The target, a transglutaminase-like domain-containing protein from Enterobacterales: MKNLINDVATEARALLNGILADCDTDDTTGTCLFASLLLARLAHSKGLLAVIRGGDGKADGGLFTIHGGYGHYWCEISINDELHIVDISADQFGFEGVIVKSINEAEGWPRYIPGNQDVVNAGVEELFNHGY

The starting binder, a 66-residue miniprotein: NNLPKLQRIYIKARRAGITDREKLRAKIRELVAEQKALDPDFTEPDDEVIDALVFLVLRSNRNPHQ

Predicted complex (target, then binder):
């Protein structure tokens, strides 16, 4: 089942790579909300529960590195009540293009701190509430 | 399935480097029309979604990692 999350993340990143290439770029900067939506949709199509998380990199969650916090979006995907952090756009911060982290592997960089979920959901719902 | 197409439009609009709100809106409408021409099954976004895309591009110019 861990292999399924890795497969979904890899497939989602391949789709993102195709979209980037069609736009003559390989830079994921600015894509994390759309990337998280693509990933969540693909995970759902495979029967996985996926939740989009995010934060502002300040007082309300985000992605944190040794250089500080950044606004970012990612997914939490669960199998058998085991939560995984899945991020297909962290290469903009110098990390791997596909990160799959069990919530139990808390040590190391980057660190993901979920912000206010109502804020995240409002942004996602308003922009993409048309069956995306 | 519109999500990948909206993402393509967003990325192209962002890379155009337009900072003027109304010029950016016009560019996004142009990109929407191009996408519709390529794929007649593409459901054109309404004004609310277009406004959201404008907002996202302008926010990305101020906070590039988001």
């Amino acid at each position: 089942m861990k292999n399924l999350i890795n497969d979904v993340a890899t497939e989602a990143r391949a789709l993102l790579n195709g979209i980037l290439a069609d736009c003559d770029t390989d830079d994921t900067t600015g894509t994390c909300l759309f990337a998280s939506l693509l990933l969540a949709r693909l995970a759902h199509s495979k029967g996985l529960l996926a939740v989009i998380r995010g934060g502002d990199g300040k007082a309300d969650g985000g992605l944190f590195t040794i250089h500080g916090g950044y606004g970012h979006y990612w997914c939490e995907i669960s199998i058998n009540d085991e939560l995984h952090i899945v991020d297909i756009s962290a290469d903009q911060f110098g990390f791997e293009g596909v990160i799959v982290k069990s919530i139990n592997e808390a040590e190391g960089w980057p660190r993901y701190i979920p912000g206010n979920q109502d804020v995240v959901n409002a942004g996602v719902e308003e922009l993409f509430n048309h069956g995306y | 399935n519109n999500l990948p197409k909206l993402q393509r439009i967003y990325i192209k609009a962002r890379r155009a480097g337009i900072t003027d709100r109304e010029k950016l809106r016009a560019k996004i409408r142009e990109l929407v029309a191009e996408q519709k021409a390529l794929d007649p099954d593409f459901t054109e976004p309404d004004d609310e979604v277009i406004d959201a895309l404008v907002f996202l591009v302008l926010r990305s110019n101020r906070n590039p990692h988001q």

The site on the target has a hydrophobic patch formed by Ile19, Phe34, Leu37 and Leu38, with Leu127 and Tyr132 nearby. Around it lie the charged Asp22, Arg41 and Glu126, a polar loop running from Asp24 to Gly30, and the aromatic Tyr70, Tyr73 and Phe93. The binder meets this surface with its first helix, its third helix and its C-terminal loop.

All structures and effects on binding described here come from computed models of the complex, and none has been measured. Each variant is compared with the parent sequence, meaning the best design up to that point, and every mutation is in the binder.

## Variant 1: position 3

The binder bearing Leu3 to Tyr is predicted to fall far short of the parent sequence. Leu3, near the start of the first helix, nestles against target Phe34, Leu37, Leu38, Arg41 and Phe128. With tyrosine there, the binder cannot be placed reliably on the target. A long, rigid ring tipped with a hydroxyl probably fits poorly in this largely nonpolar recess, and leucine stays.

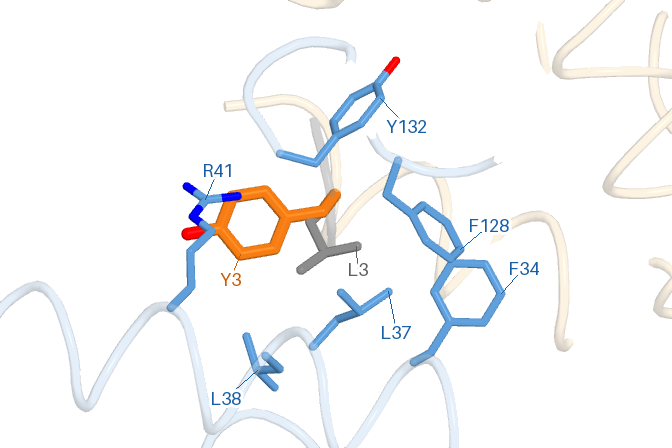
Leu3 to Tyr, overlaid on the parent pose, with the old side chain in gray, the new one in orange, and target residues including Phe34, Leu37 and Leu38 in blue. Here and below, any dashes link polar atoms that lie close in one sampled model; the text goes by what most predictions agree on, which may be fewer bonds.

## Variant 2: positions 3 and 59

Combining Leu3 to Met with Arg59 to Tyr seems to hurt predicted binding badly. Methionine keeps position 3 hydrophobic but gives up leucine's branched shape, while Arg59, on the third helix, only grazes target Tyr73 in the parent sequence. No dependable binding arrangement emerges, so contacts cannot show which mutation is responsible. Both are dropped.

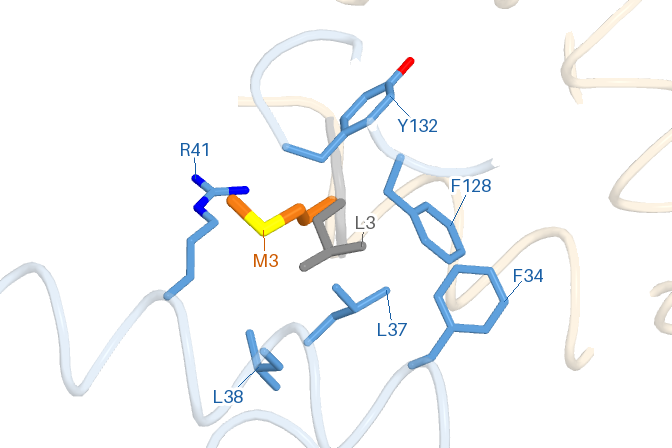
Leu3 to Met, overlaid on the parent pose beside target Phe34, Leu37 and Leu38.

## Variant 3: position 2

With Asn2 to Trp, the modelled complex seems much more loosely bound. Asn2, at the start of the first helix, rests against target Tyr132. An indole might in principle stack on that ring, but the variant has no clearly defined position on the target. Excess bulk or a disturbed helix end could be the cause, and asparagine is retained.

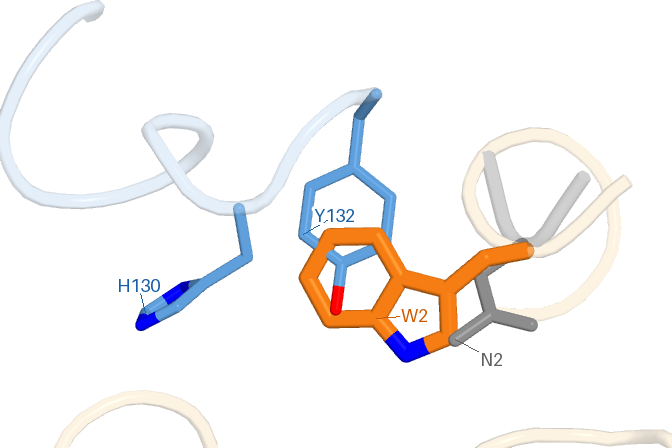
Asn2 to Trp, overlaid on the parent pose near target His130 and Tyr132.

## Variant 4: positions 3 and 15

By the model's reckoning, the variant with Leu3 to Lys and Arg15 to Val is a far weaker binder than the parent sequence. Lysine would bring a charge into the hydrophobic patch. Valine's side chain cannot replace the hydrogen bonds from Arg15 to target Thr25 and the backbone of target Cys23 and Asp24. Either change could explain why the docking becomes uncertain, and neither is kept.

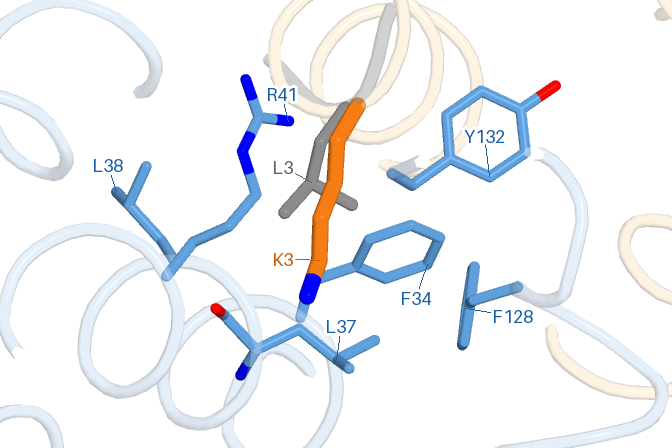
Leu3 to Lys, overlaid on the parent pose among target Phe34, Leu37, Leu38 and Arg41.

## Variant 5: position 66

Once Gln66 to Leu is introduced, the binder's hold on the target is expected to tighten. Gln66, the last residue of the chain, lies against target Gly71 alone, whereas leucine also reaches target His72 and Tyr73. A nonpolar side chain plausibly covers this aromatic stretch better than an amide does. This variant becomes the parent sequence.

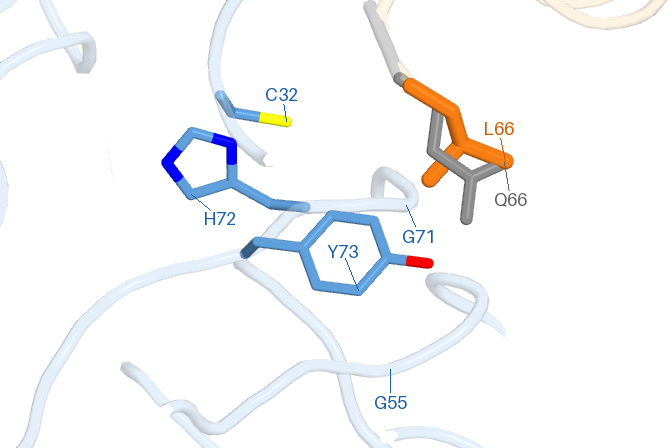
Gln66 to Leu, with target Gly71, His72 and Tyr73.

## Variant 6: position 1

The binder bearing Asn1 to Thr is predicted to perform like the parent sequence. Asn1 only brushes target Arg41 in the current model. Threonine rests against that residue and hydrogen bonds to it, and binder Leu6 gains contact with target Tyr132. These additions bring no clear benefit, perhaps because the chain end is mobile, and the mutation is not adopted.

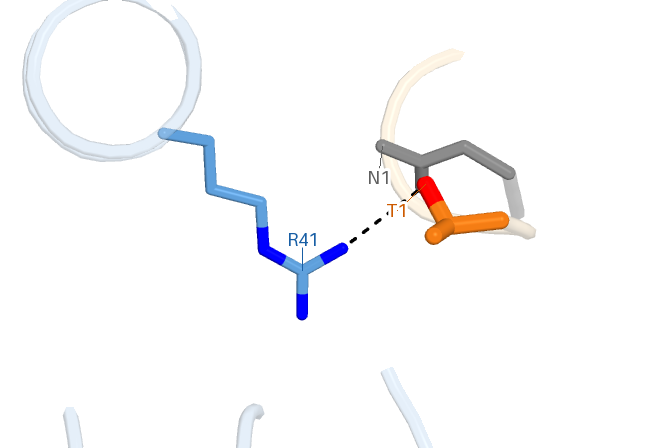
Asn1 to Thr, beside target Arg41.

## Variant 7: position 3

Leu3 to Tyr, now alongside Leu66, again seems to do great harm to predicted binding. Leucine's fit against target Phe34, Leu37 and Leu38 gives way to a complex with no trustworthy geometry. The improved C-terminus evidently cannot compensate, and Leu3 remains.

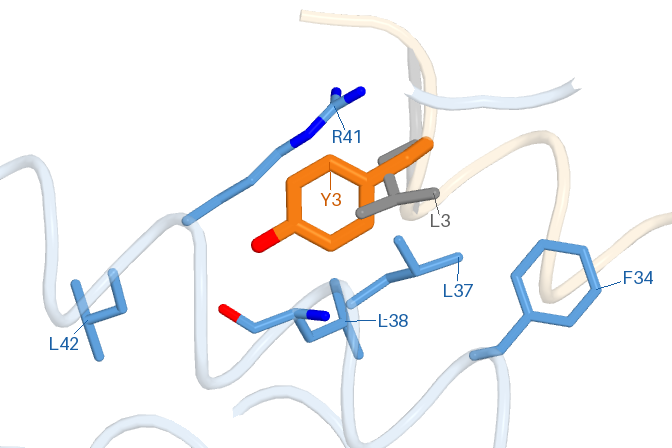
Leu3 to Tyr, overlaid on the parent pose with target Phe34, Leu37, Leu38 and Leu42.

## Variant 8: position 7

With Gln7 to Leu, the modelled complex seems more tightly bound. Gln7, one helical turn beyond Leu3, lies against target Ile19 and Phe34. Leucine keeps both contacts and adds target Thr31, and the gain probably comes from removing a polar amide from hydrophobic surroundings. Elsewhere, binder Arg15 gains a hydrogen bond to the backbone of target Cys23, and binder Leu53 leaves target Phe34. Leu7 joins Leu66 in the parent sequence.

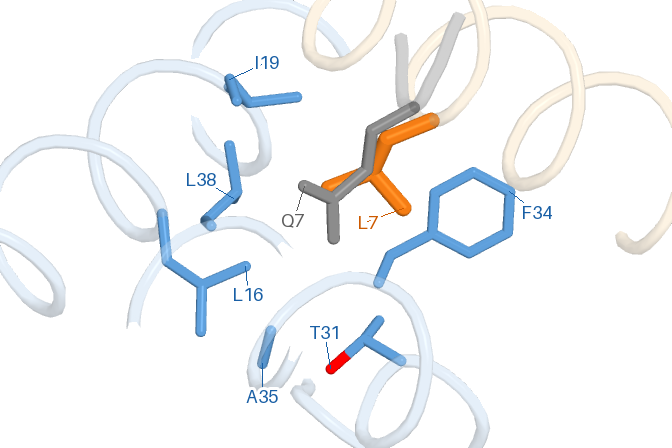
Gln7 to Leu, among target Ile19, Thr31 and Phe34.

## Variant 9: position 59

The model rates the Arg59 to Ile variant a much weaker binder than the parent sequence. Arg59 now lies against target Tyr73 and hydrogen bonds to it, while the shorter isoleucine finds no lasting partner. Binder Leu56 also loses target Leu33, and binder Leu66 loses target His72. Arginine's reach and polar tip appear to steady this side of the interface, and it is kept.

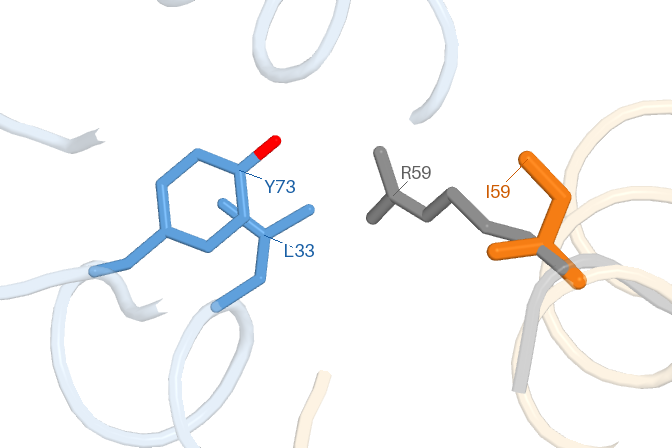
Arg59 to Ile, with target Leu33 and Tyr73.

## Variant 10: positions 56 and 64

When Leu56 to Ile and Pro64 to Ile are both present, the binder's hold is expected to loosen sharply. Position 56, on the third helix, trades target Leu33 and Phe34 for Leu127. Position 64, in the terminal loop, loses its backbone hydrogen bond to target Gly30, possibly because proline had fixed the loop's shape. Binder Arg59 and His65 lose hydrogen bonds too. The two effects cannot be separated, and the pair is discarded.

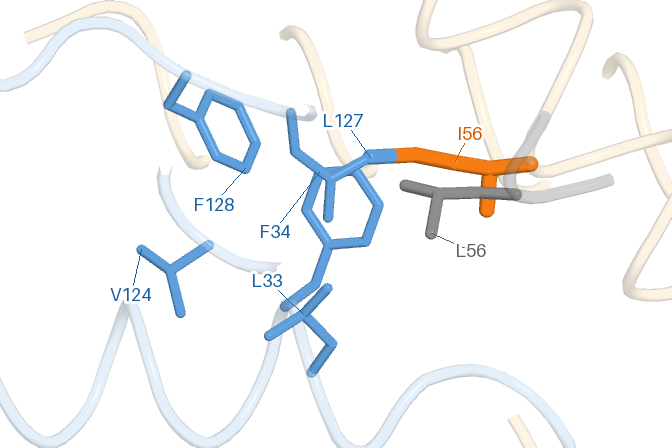
Leu56 to Ile, among target Leu33, Phe34 and Leu127.

## Variant 11: positions 12 and 65

The binder bearing Lys12 to Ser and His65 to Ile underperforms the parent sequence by a wide margin in the prediction. Position 12 only skims target Cys23 with either residue. Ile65 keeps histidine's contacts with target Tyr70 and Phe93 and adds Gly71, but its side chain cannot hydrogen bond to target Gln92. Binder Arg59 loses its bond to target Tyr73, and binder Leu66 slips off target His72 and Tyr73. This suggests position 65 as the cause without isolating it. Neither mutation is retained.

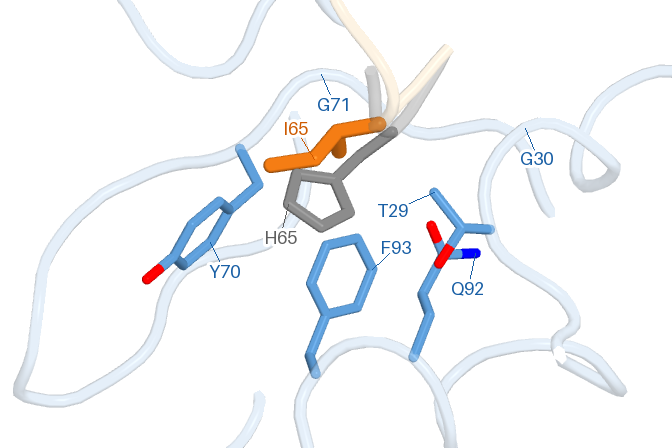
His65 to Ile, with target Tyr70, Gly71, Gln92 and Phe93.

## Variant 12: position 1

Asn1 to Met seems not to matter for predicted binding. In this parent sequence Asn1 hydrogen bonds to target Arg41, which methionine hardly reaches. As with threonine, the bond appears to be worth little, and the parent sequence is unchanged.

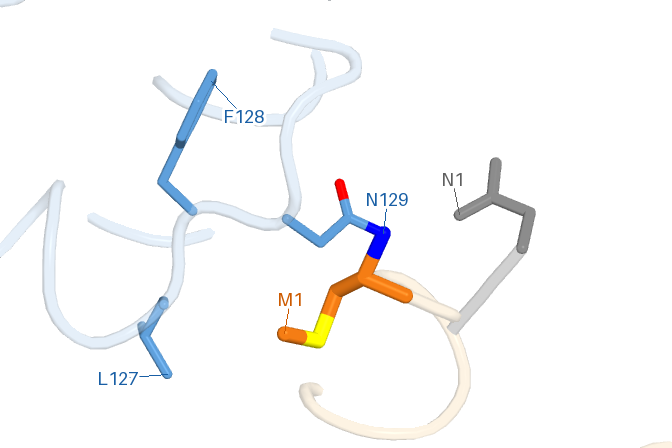
Asn1 to Met, with the earlier binder overlaid on the new pose and target Leu127, Phe128 and Asn129 drawn.

## Variant 13: positions 1 and 14

With Asn1 to Gln and Arg14 to His, the computed complex seems more loosely bound. Gln1 makes only glancing contact with target Arg41 and Gly131. Arg14, on the first helix, hydrogen bonds to the backbone of target Thr29, whereas the shorter histidine has no stable contact. The tolerance of position 1 makes Arg14 the likelier loss, though the paired change leaves this unproven. Both are set aside.

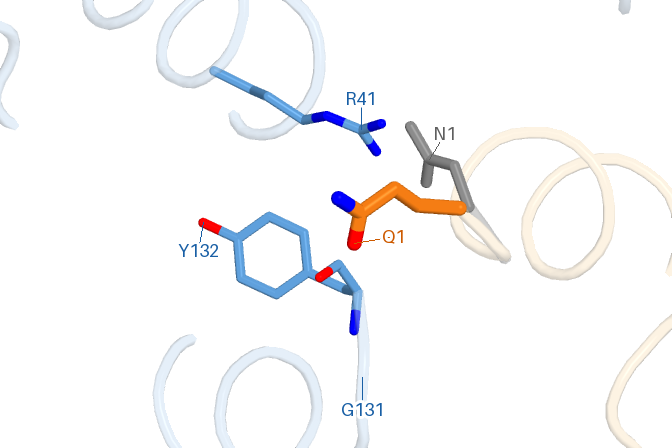
Asn1 to Gln, near target Arg41, Gly131 and Tyr132.

## Variant 14: positions 8 and 65

By the model's reckoning, Arg8 to Asn together with His65 to Val gives a far weaker binder. Position 8, on the first helix, loses contact with target Cys23. Valine abandons histidine's place by target Tyr70, Gln92 and Phe93, and merely grazes target Cys23 and Thr25. The whole binder shifts, and its Leu3, Ala52 and Leu56 each lose some packing. Neither mutation can be blamed alone, and the parent sequence stands.

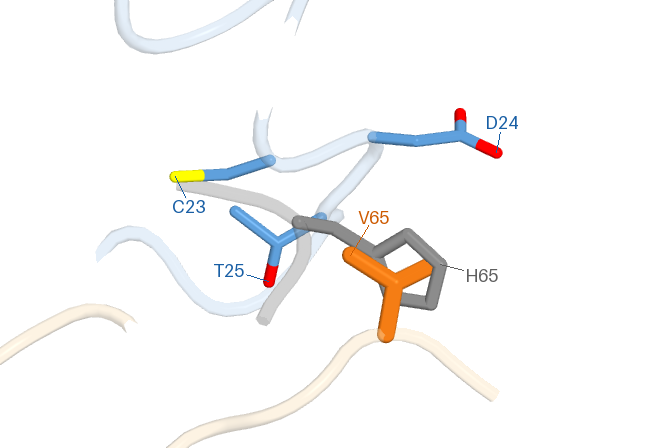
His65 to Val, with the earlier binder overlaid on the new pose near target Cys23, Asp24 and Thr25.

## Variant 15: position 14

With Arg14 to Tyr in place, the binder's hold is predicted to loosen greatly. Tyrosine sits only lightly against target Thr29 and Gly30, and the hydrogen bond to the Thr29 backbone disappears. Farther away, binder Pro4 loses target Ile19 and binder Leu56 loses target Phe34. Arginine, which stays, probably suits this loop because its flexible chain can deliver hydrogen-bond donors to a backbone carbonyl.

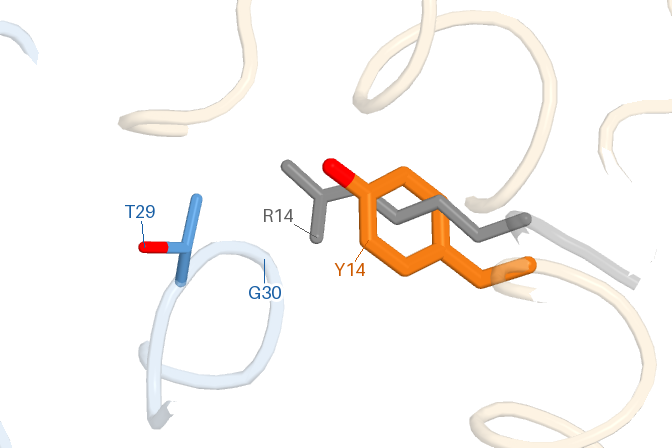
Arg14 to Tyr, beside target Thr29 and Gly30.

## Variant 16: position 4

The binder bearing Pro4 to Trp is predicted to underperform the parent sequence. Tryptophan keeps proline's contacts with target Ile19 and Leu38 and adds Leu15, so the contacts alone do not explain the decline. Proline often suits the first turn of a helix, which may be its advantage here. It is retained.

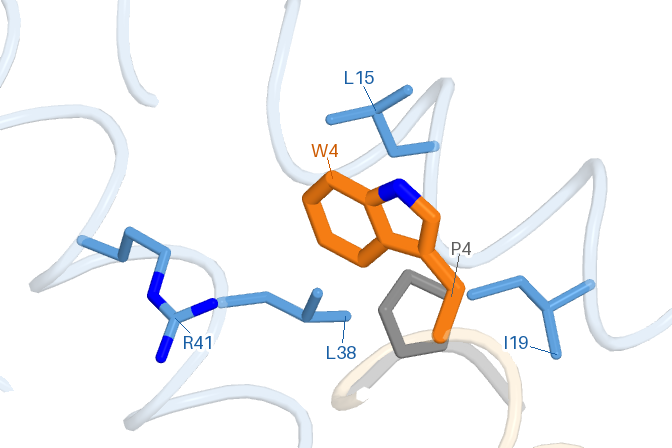
Pro4 to Trp, with target Leu15, Ile19 and Leu38.

## Variant 17: positions 52 and 55

Pairing Ala52 to Ile with Phe55 to Arg, both on the third helix, seems to help predicted binding. Alanine touches target Leu127, and the larger isoleucine covers target Glu126 as well. Phe55 has no consistent partner, whereas arginine forms a salt bridge with that same glutamate. Binder Asn2 and Leu6 also settle against target Tyr132, and Leu6 against target Phe34. Added packing, charge pairing or both may account for the gain, and both mutations enter the parent sequence.

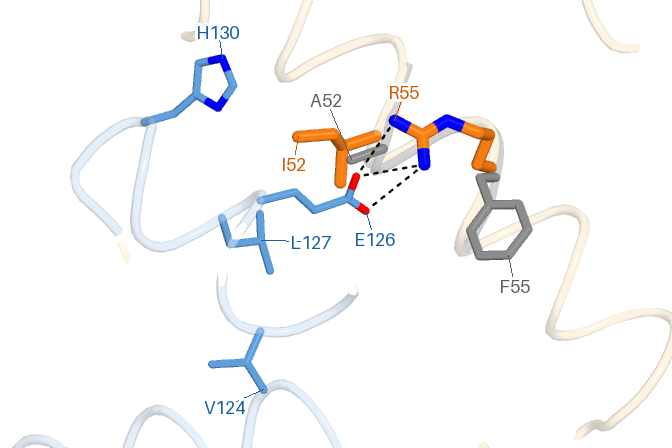
Ala52 to Ile and Phe55 to Arg, with target Val124, Glu126, Leu127 and His130.

## Variant 18: position 56

With Leu56 to Ser, the modelled complex seems far more loosely bound. Leucine presses against target Leu33 and Phe34, while the small, polar serine scarcely reaches target Phe34 and Leu127. Binder Leu6 also parts from target Phe34, and binder Arg59 loses its hydrogen bond to target Tyr73. Serine probably leaves a gap in the hydrophobic packing, and leucine is kept.

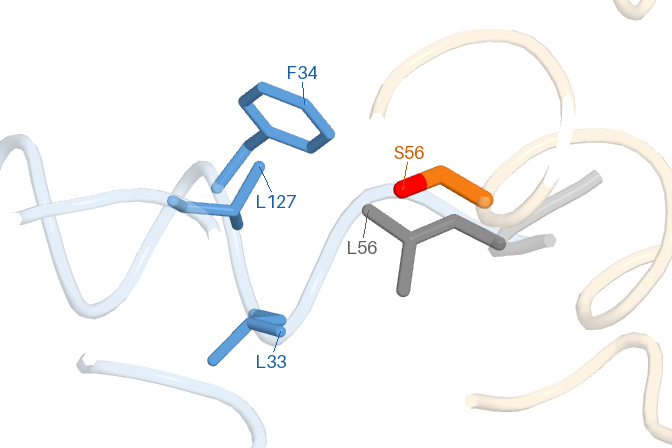
Leu56 to Ser, among target Leu33, Phe34 and Leu127.

## The resulting design

The best design carries Gln7 to Leu, Ala52 to Ile, Phe55 to Arg and Gln66 to Leu. It is predicted to bind far better than the starting binder, and its interface is modelled with confidence.

Its sequence: NNLPKLLRIYIKARRAGITDREKLRAKIRELVAEQKALDPDFTEPDDEVIDILVRLVLRSNRNPHL

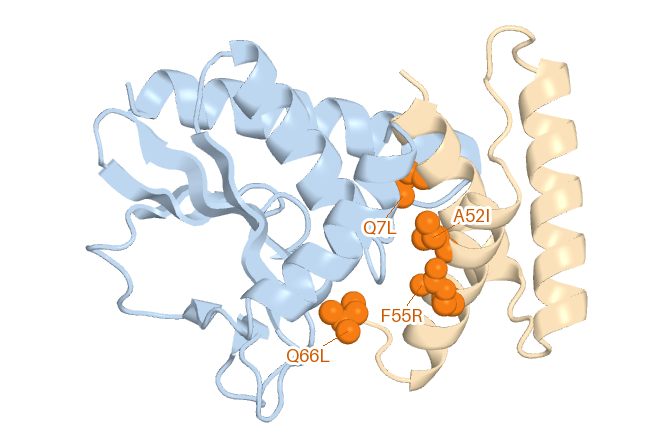
The whole final complex, with the target in pale blue, the binder in pale orange and the side chains that differ from the start as orange spheres.

## What this target wants from a binder

The predictions favor aliphatic side chains gathered around target Phe34. Leucines at binder positions 3, 7 and 56 all touch that ring, and between them they cover target Ile19, Leu33, Leu37 and Leu38. Another leucine, at position 66, suits the target stretch from Gly71 to Tyr73.

Around this center, the models favor polar side chains that reach specific partners. Binder Arg14 bonds to the backbone of target Thr29, and binder Arg59 to target Tyr73, each supported by a single mutation. Paired mutations give less direct support to His65 beside target Gln92, and to Ile52 with Arg55 at target Leu127 and Glu126.

The predictions disfavor large aromatic residues at binder positions 2, 3 and 4, a small polar residue at 56, and substitutions that break the hydrogen bonds at 14 or 59. Position 1 accepts threonine or methionine with little effect. Extra contact alone does not ensure better predicted binding: the gains here come where nonpolar side chains fit the surface available and the polar anchors around them stay intact.